A phenylalanine on a short helix, flanked by serines and lying beside strands rich in valine and isoleucine, marks this site on CTP synthase from Crocosphaera watsonii. The binder is a helical minibinder of 86 residues. All structures and binding outcomes here are computed predictions, not measurements.

The target, possibly a single domain of the protein: MFEGKYTELPDSSPIPLIQLQIRQSESIPSISSQGILDTGADCTLVPFSIISQLQAVKLIRGRNTSVIYGVGKQKIIVVPYRVEISFNGSEFVRIKAYACPDTDTDGLTILGRNFLNRYCITFNGRAKKFLIE

The starting binder: NEEEEDELYRLLQERAKKRGIAPLPSKEEVKQLIKDKGYKKAGFELMKQYPDAPAEDLLVLMLIEADGDDSAEEIHEAFREYVAQQ

A model of the two together, with the target as the first chain:
Amino acid sequence: MFEGKYTELPDSSPIPLIQLQIRQSESIPSISSQGILDTGADCTLVPFSIISQLQAVKLIRGRNTSVIYGVGKQKIIVVPYRVEISFNGSEFVRIKAYACPDTDTDGLTILGRNFLNRYCITFNGRAKKFLIE
Amino acid sequence: NEEEEDELYRLLQERAKKRGIAPLPSKEEVKQLIKDKGYKKAGFELMKQYPDAPAEDLLVLMLIEADGDDSAEEIHEAFREYVAQQ
């Protein structure tokens, strides 16, 4: 069980932001990244600045680059990686993540449904808190 | 696959134009540089030759030409080293 708080933003509604650890594999140190819990995202996006800090990069062969559609059907060019992600520093989940330009996510990792669907998540907008079980 | 690669080059050039950046290297230029210098040196050279381009766009161009994990790691090493010197 993990309880987090929404993060206040200038000129926008608070978001469910969480500190993540991202690593290439168990034997390699993880990198810290801020991530948003986004049930509207099909896939997980990670900024290139975070991906570039990982050692021993593992591309998914035959899919060195891809195009996905963002808000408003704008094409976003991404690179698929296999990484491990944890929100509690102890349990890492191996998933596919798309690396994208930092400006496309304002420097945030976007945790999509390929990660979120593993958990029971409560979003309490009234209390500005979220719970991961 | 060749058609997908050509489309990615086109999209990156369109993004560069939209941002007011000089044209990015062509697919042939990238391939020739890799052939001449190998992945890591080619990656570093491209980033030096195109200092106004976002380094991540040049990284993507190089990754289109990558062949397996070793070449991709060399390209990421070039990217990390270039960014660290800026």

Each candidate is built on, and compared with, the best design so far, called the template.

The binder's Val60, in helix 4, rests against target Phe48. Is leucine in its place positive, negative or null for affinity? Null, most likely. Leucine keeps that contact and reaches target Ile77, but the extra reach brings no clear predicted benefit, and valine stays.

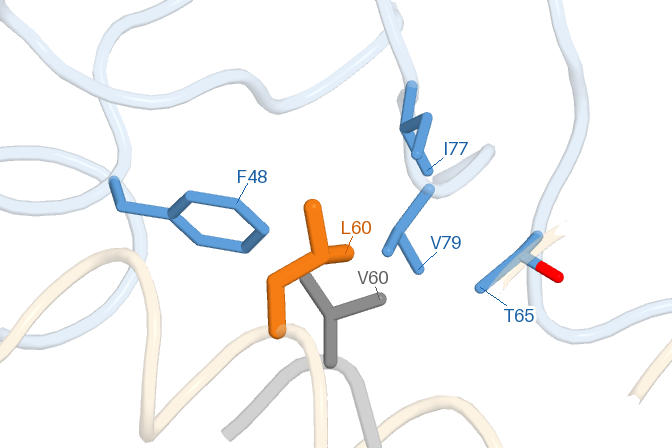
Leucine in place of Val60 near target Phe48 and Ile77, with the old side chain gray, the new one orange and the target blue. In every panel, a dashed line is a polar contact in that particular model; the text counts only contacts that most of the models share.

The binder's Arg15 grazes target Pro101 and Asp104, and its Asp69 grazes target Val57, Lys58 and Leu59. How does tryptophan in place of both affect affinity? Predicted affinity falls sharply, and no reliable pose emerges. Bulky rings may fit poorly at these margins, though neither substitution can be blamed alone.

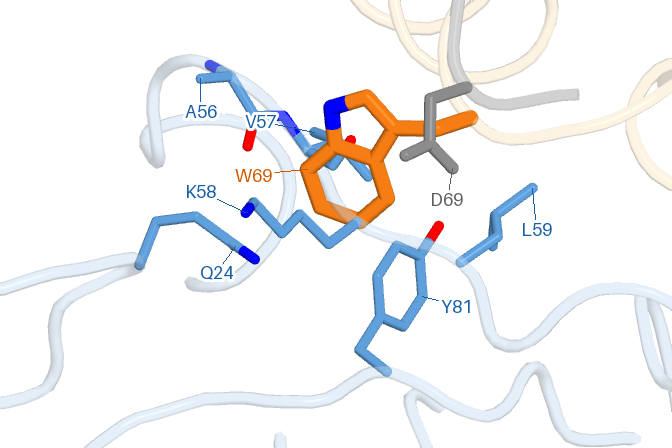
Tryptophan in place of Asp69, overlaid on the earlier pose, near target Val57, Lys58 and Leu59.

Would aspartate in place of the binder's Leu59, which lies against target Phe48, make the binder better? Probably not; it looks far worse. The candidate has no dependable pose, plausibly because a carboxylate beside an aromatic ring sheds water without gaining a partner.

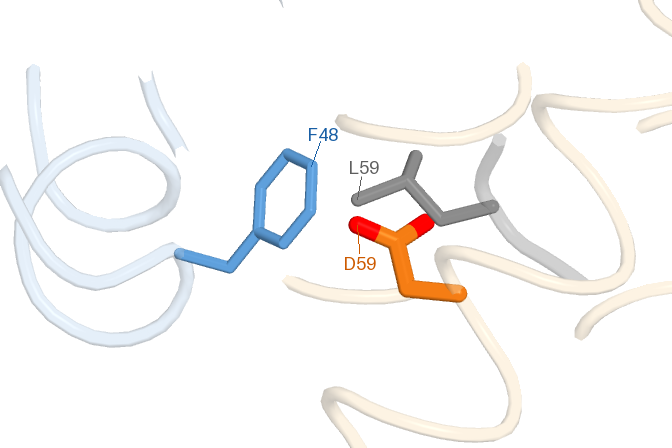
Aspartate in place of Leu59, beside target Phe48.

The binder's Leu11 leans on target Lys75, while its His76 touches target Val57 and hydrogen-bonds to target Tyr81. What happens with valine in place of Leu11 and tyrosine in place of His76? Predicted binding decreases, and the pose becomes uncertain. Valine may be too short or tyrosine too large; the pair cannot tell us which.

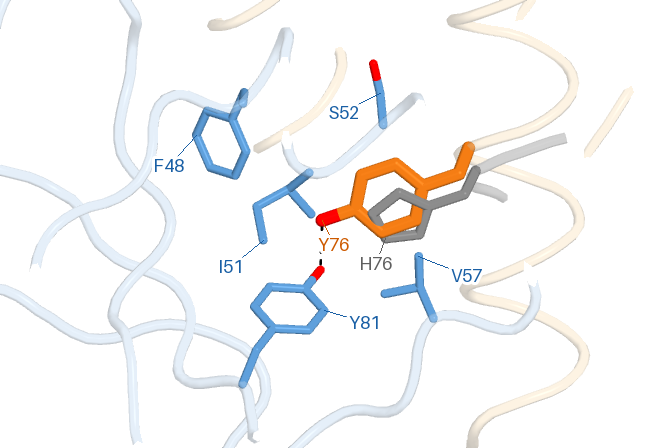
Tyrosine in place of His76, near target Ser52, Val57 and Tyr81.

How does glutamine in place of Leu11 alone rate, at that same contact with target Lys75? Negative for affinity, most likely. Again no pose is convincing. Leucine probably covers the hydrocarbon stem of the lysine better than a polar amide can.

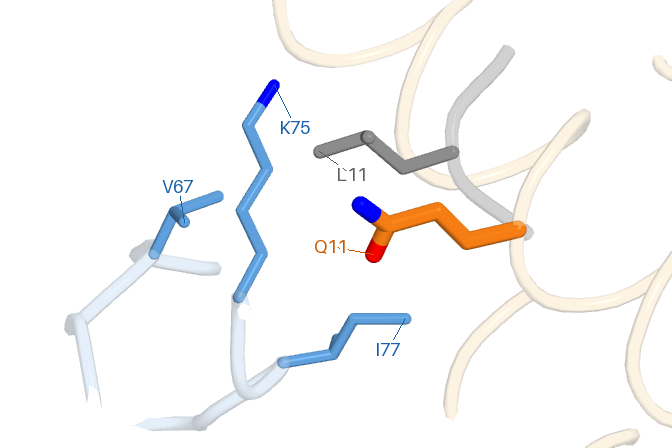
Glutamine in place of Leu11, near target Val67, Lys75 and Ile77.

The binder's Leu63 touches target Val79 and forms a backbone hydrogen bond with target Asn64. What is the effect of glutamate in its place? Expected affinity drops steeply, with no trustworthy pose. Glutamate could make the same backbone bond, so the likelier problem is a charge pressed into a nonpolar patch.

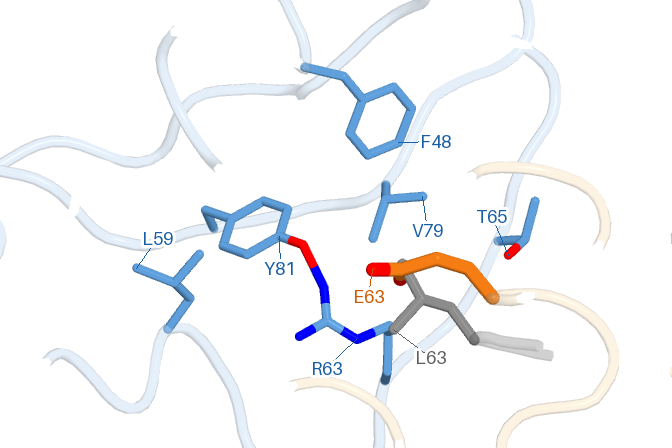
Glutamate in place of Leu63, near target Phe48, Val79 and Tyr81.

Would glycine in place of Asp67, a binder loop residue salt-bridged to target Arg61, improve matters? Probably not; predicted binding looks unchanged. Glycine makes no lasting contact, while the binder's Arg15 and Arg19 pick up target Pro101 and Thr103, respectively. The bridge seems dispensable, but the template stays as it is.

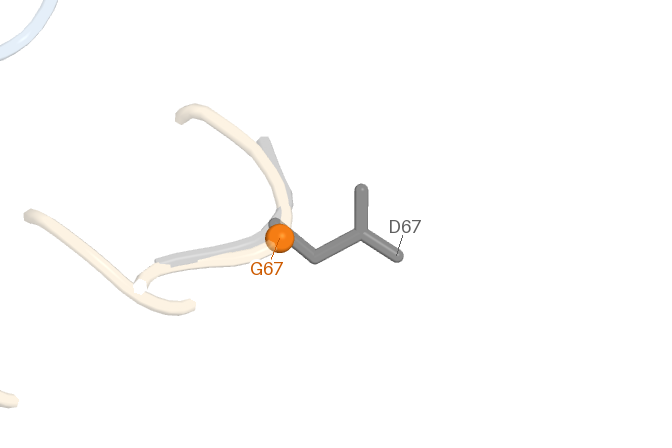
Glycine in place of Asp67, with the old binder overlaid on the new pose.

The binder's Phe79, in helix 5, sits against target Ser52. What happens with tyrosine in its place? Predicted binding increases greatly, and this candidate becomes the template. The ring stays on Ser52, the binder's His76 gains a hydrogen bond to that serine, and its Glu4 pairs with target Arg63. The hydroxyl shows no bond of its own, but may suit this polar edge and help seat the helix.

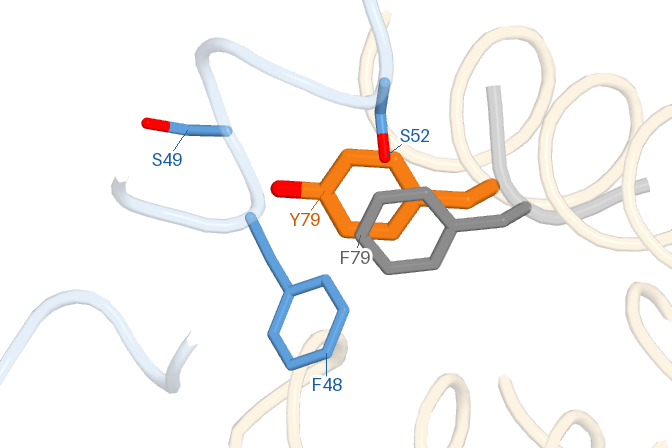
Tyrosine in place of Phe79, near target Phe48, Ser49 and Ser52.

The binder's Glu65 only brushes target Asn64. Is glutamine in its place positive, negative or null? Strongly negative for affinity, most likely. Glutamine holds no steady contact, and the binder's Glu4 loses its bridge to target Arg63. So little direct contact does not explain so large a fall.

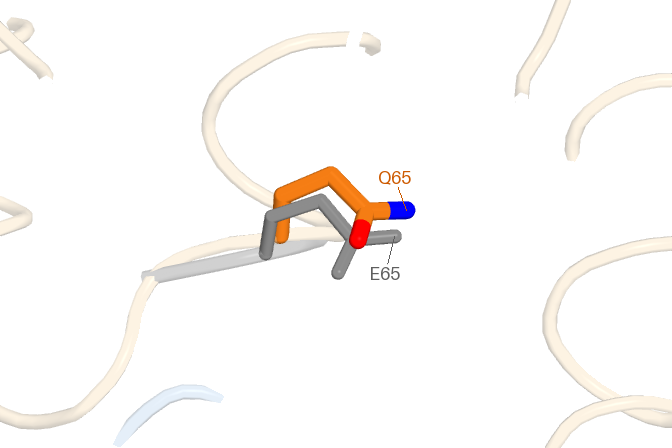
Glutamine in place of the binder's Glu65.

How does phenylalanine in place of the binder's Leu12, which meets target Ile77, affect affinity? No effect is discernible in the prediction, so leucine remains. The ring also meets Ile77, while the binder's Glu7 loses its salt bridge to target Lys75. Either hydrophobic side chain seems adequate here.

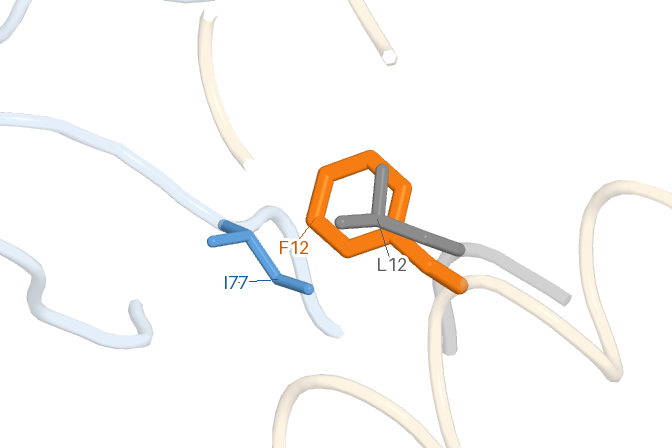
Phenylalanine in place of Leu12, beside target Ile77.

In the present template, the binder's Asp67 has no lasting target contact. Would threonine in its place help? Probably not; predicted binding looks much worse. Threonine skims target Asn64, and the binder's neighboring Ile64 loses its backbone bond to that residue. Since glycine was tolerated earlier, the branched side chain may be straining the loop.

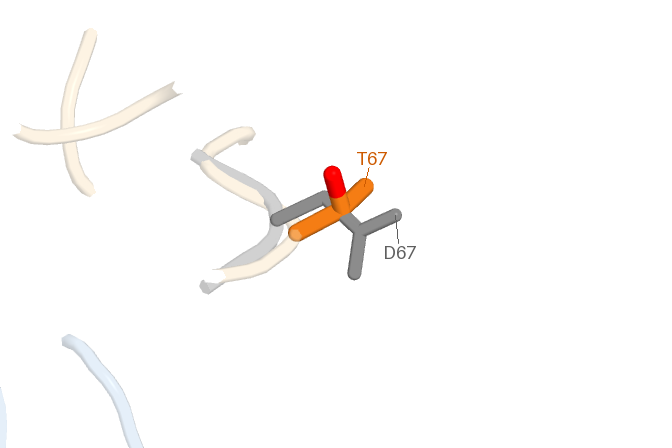
Threonine in place of the binder's Asp67.

The binder's Glu56 touches target Phe48 and lies near the like charge of target Asp102. What happens with asparagine in its place? Predicted binding decreases sharply. Asparagine keeps Phe48, touches target Pro101 and bonds to the backbone of Asp102, but the salt bridges to target Arg63 and Lys75 disappear. The shorter side chain may pull the binder out of position, outweighing any relief of repulsion.

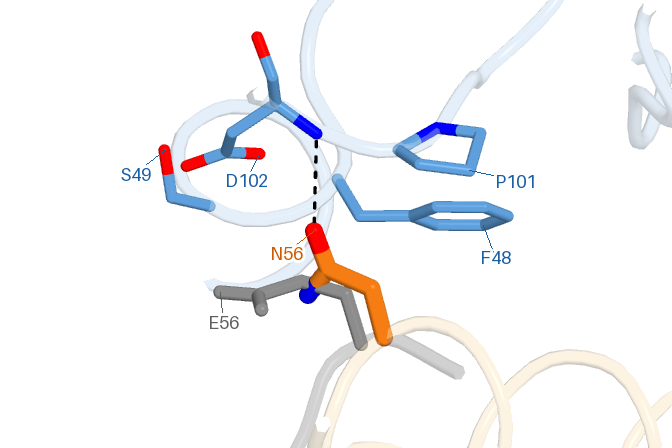
Asparagine in place of Glu56, near target Phe48, Pro101 and Asp102.

How does threonine rate in place of the binder's Glu4, the salt-bridge partner of target Arg63? Strongly negative for affinity, most likely. Short and uncharged, threonine makes no steady contact, and the binder's His76 slips off target Tyr81. Losing the attraction to the arginine is a plausible cause.

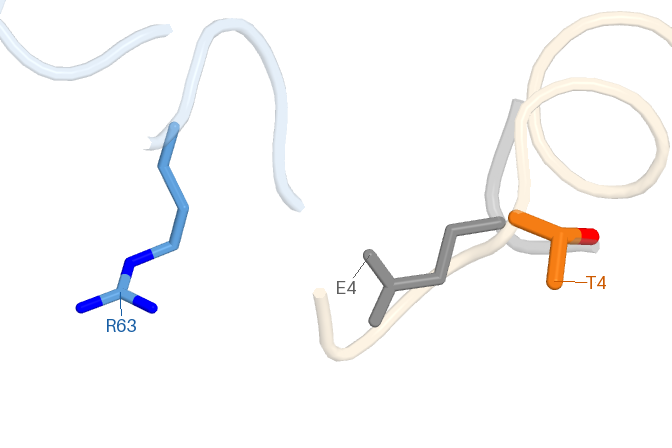
Threonine in place of Glu4, near target Arg63.

What is the effect of alanine in place of the binder's Leu59, which rests on target Phe48? Predicted affinity increases, and alanine joins the template. It still touches Phe48, and the binder's Arg15 and Arg19 engage target Thr103 and Asp104, although the Glu4 bridge to target Arg63 lapses. A small nonpolar group may let the helix settle closer, without the cost of aspartate's charge.

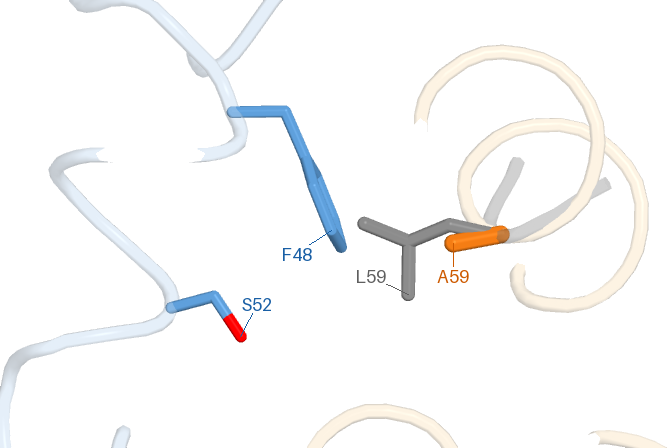
Alanine in place of Leu59, near target Phe48 and Ser52.

The binder's His76 now hydrogen-bonds to target Ser52 and Tyr81, and its Tyr79 touches target Phe48, Ser49 and Ser52. Would threonine in place of His76 with leucine in place of Tyr79 be better? Probably not; it looks far worse, with no credible pose. Removing both rings probably strips away packing and hydrogen bonds, in shares that cannot be separated.

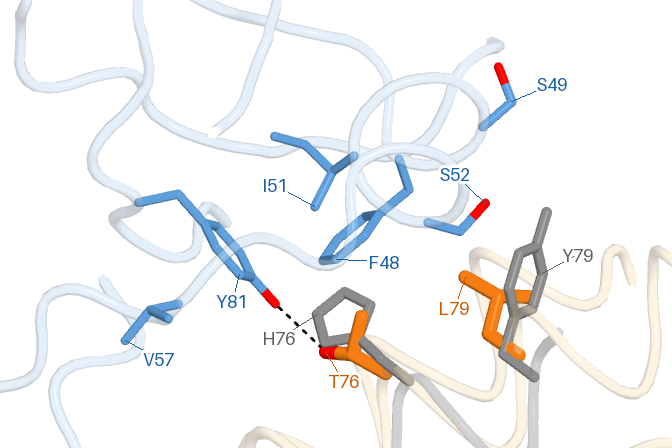
Threonine in place of His76 and leucine in place of Tyr79, near target Phe48, Ser52 and Tyr81.

The binder's Glu56 lies against target Phe48 and Asp102, and its Val60 against target Phe48 and Pro101. What happens with glutamine in place of Glu56 and phenylalanine in place of Val60? Predicted binding increases, and both are carried forward. Glutamine keeps glutamate's length, drops its charge and hydrogen-bonds to the side chain and backbone of Asp102. Phenylalanine extends to target Ile77, Val78, Val79, Ala99 and Cys100, apparently filling a hollow that leucine could not. Either or both may account for the gain.

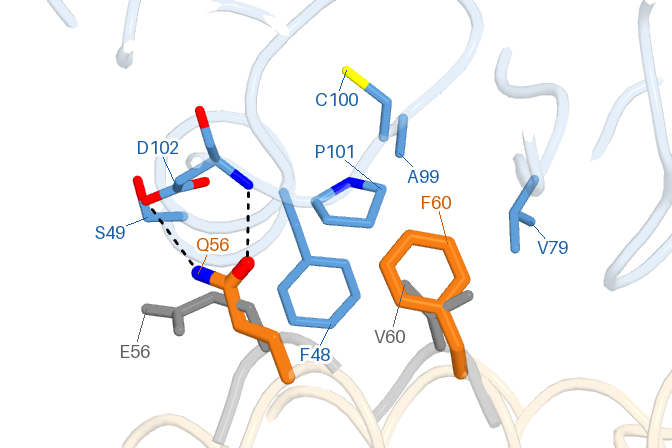
Phenylalanine in place of Val60 and glutamine in place of Glu56, near target Phe48, Val79, Pro101 and Asp102.

The binder's Arg19 now has no steady contact, and its Tyr79 rests on target Phe48 and Ser52. How does glutamine in place of Arg19, with isoleucine in place of Tyr79, rate? Strongly negative for affinity, most likely. Glutamine just grazes target Thr103, while isoleucine keeps Phe48 but loses Ser52. The missing ring is a reasonable suspect, though it is not tested alone.

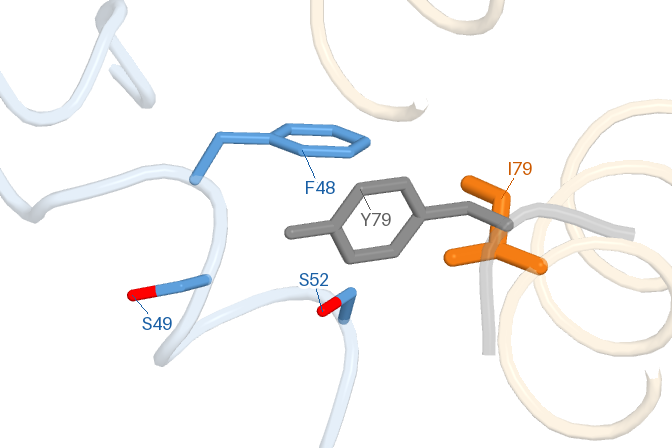
Isoleucine in place of Tyr79, near target Phe48, Ser49 and Ser52.

The best design therefore carries Gln56, Ala59, Phe60 and Tyr79. It has a confidently modelled interface and is predicted to bind far better than the starting binder.

Its sequence: NEEEEDELYRLLQERAKKRGIAPLPSKEEVKQLIKDKGYKKAGFELMKQYPDAPAQDLAFLMLIEADGDDSAEEIHEAYREYVAQQ

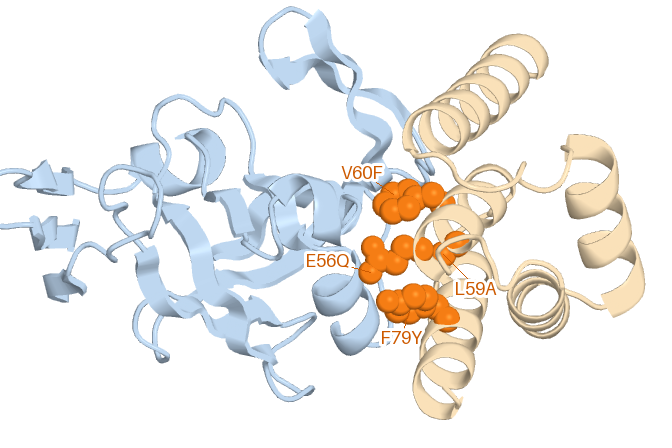
The final complex, with the target pale blue, the binder pale orange and side chains that differ from the start as orange spheres.

Against this target, the predictions favor a nonpolar center around target Phe48 and Val79: a small side chain at binder position 59, leucine at 63 and an aromatic ring at 60. That ring is favored together with glutamine at 56, a long, neutral partner for target Asp102. In helix 5, they favor tyrosine at 79 against target Ser52, and keeping the histidine at 76 that bonds to target Ser52 and Tyr81. In helix 1, they favor leucine at 11 against target Lys75, leucine or phenylalanine at 12 against target Ile77, and keeping glutamate at 4.

They disfavor acidic side chains at binder positions 59 and 63, asparagine at 56, glutamine at 11 and the paired substitutions that add tryptophans at 15 and 69 or remove the ring at 79. Even positions with little contact need care, since glutamine at 65 and threonine at 67 each bring a large predicted loss.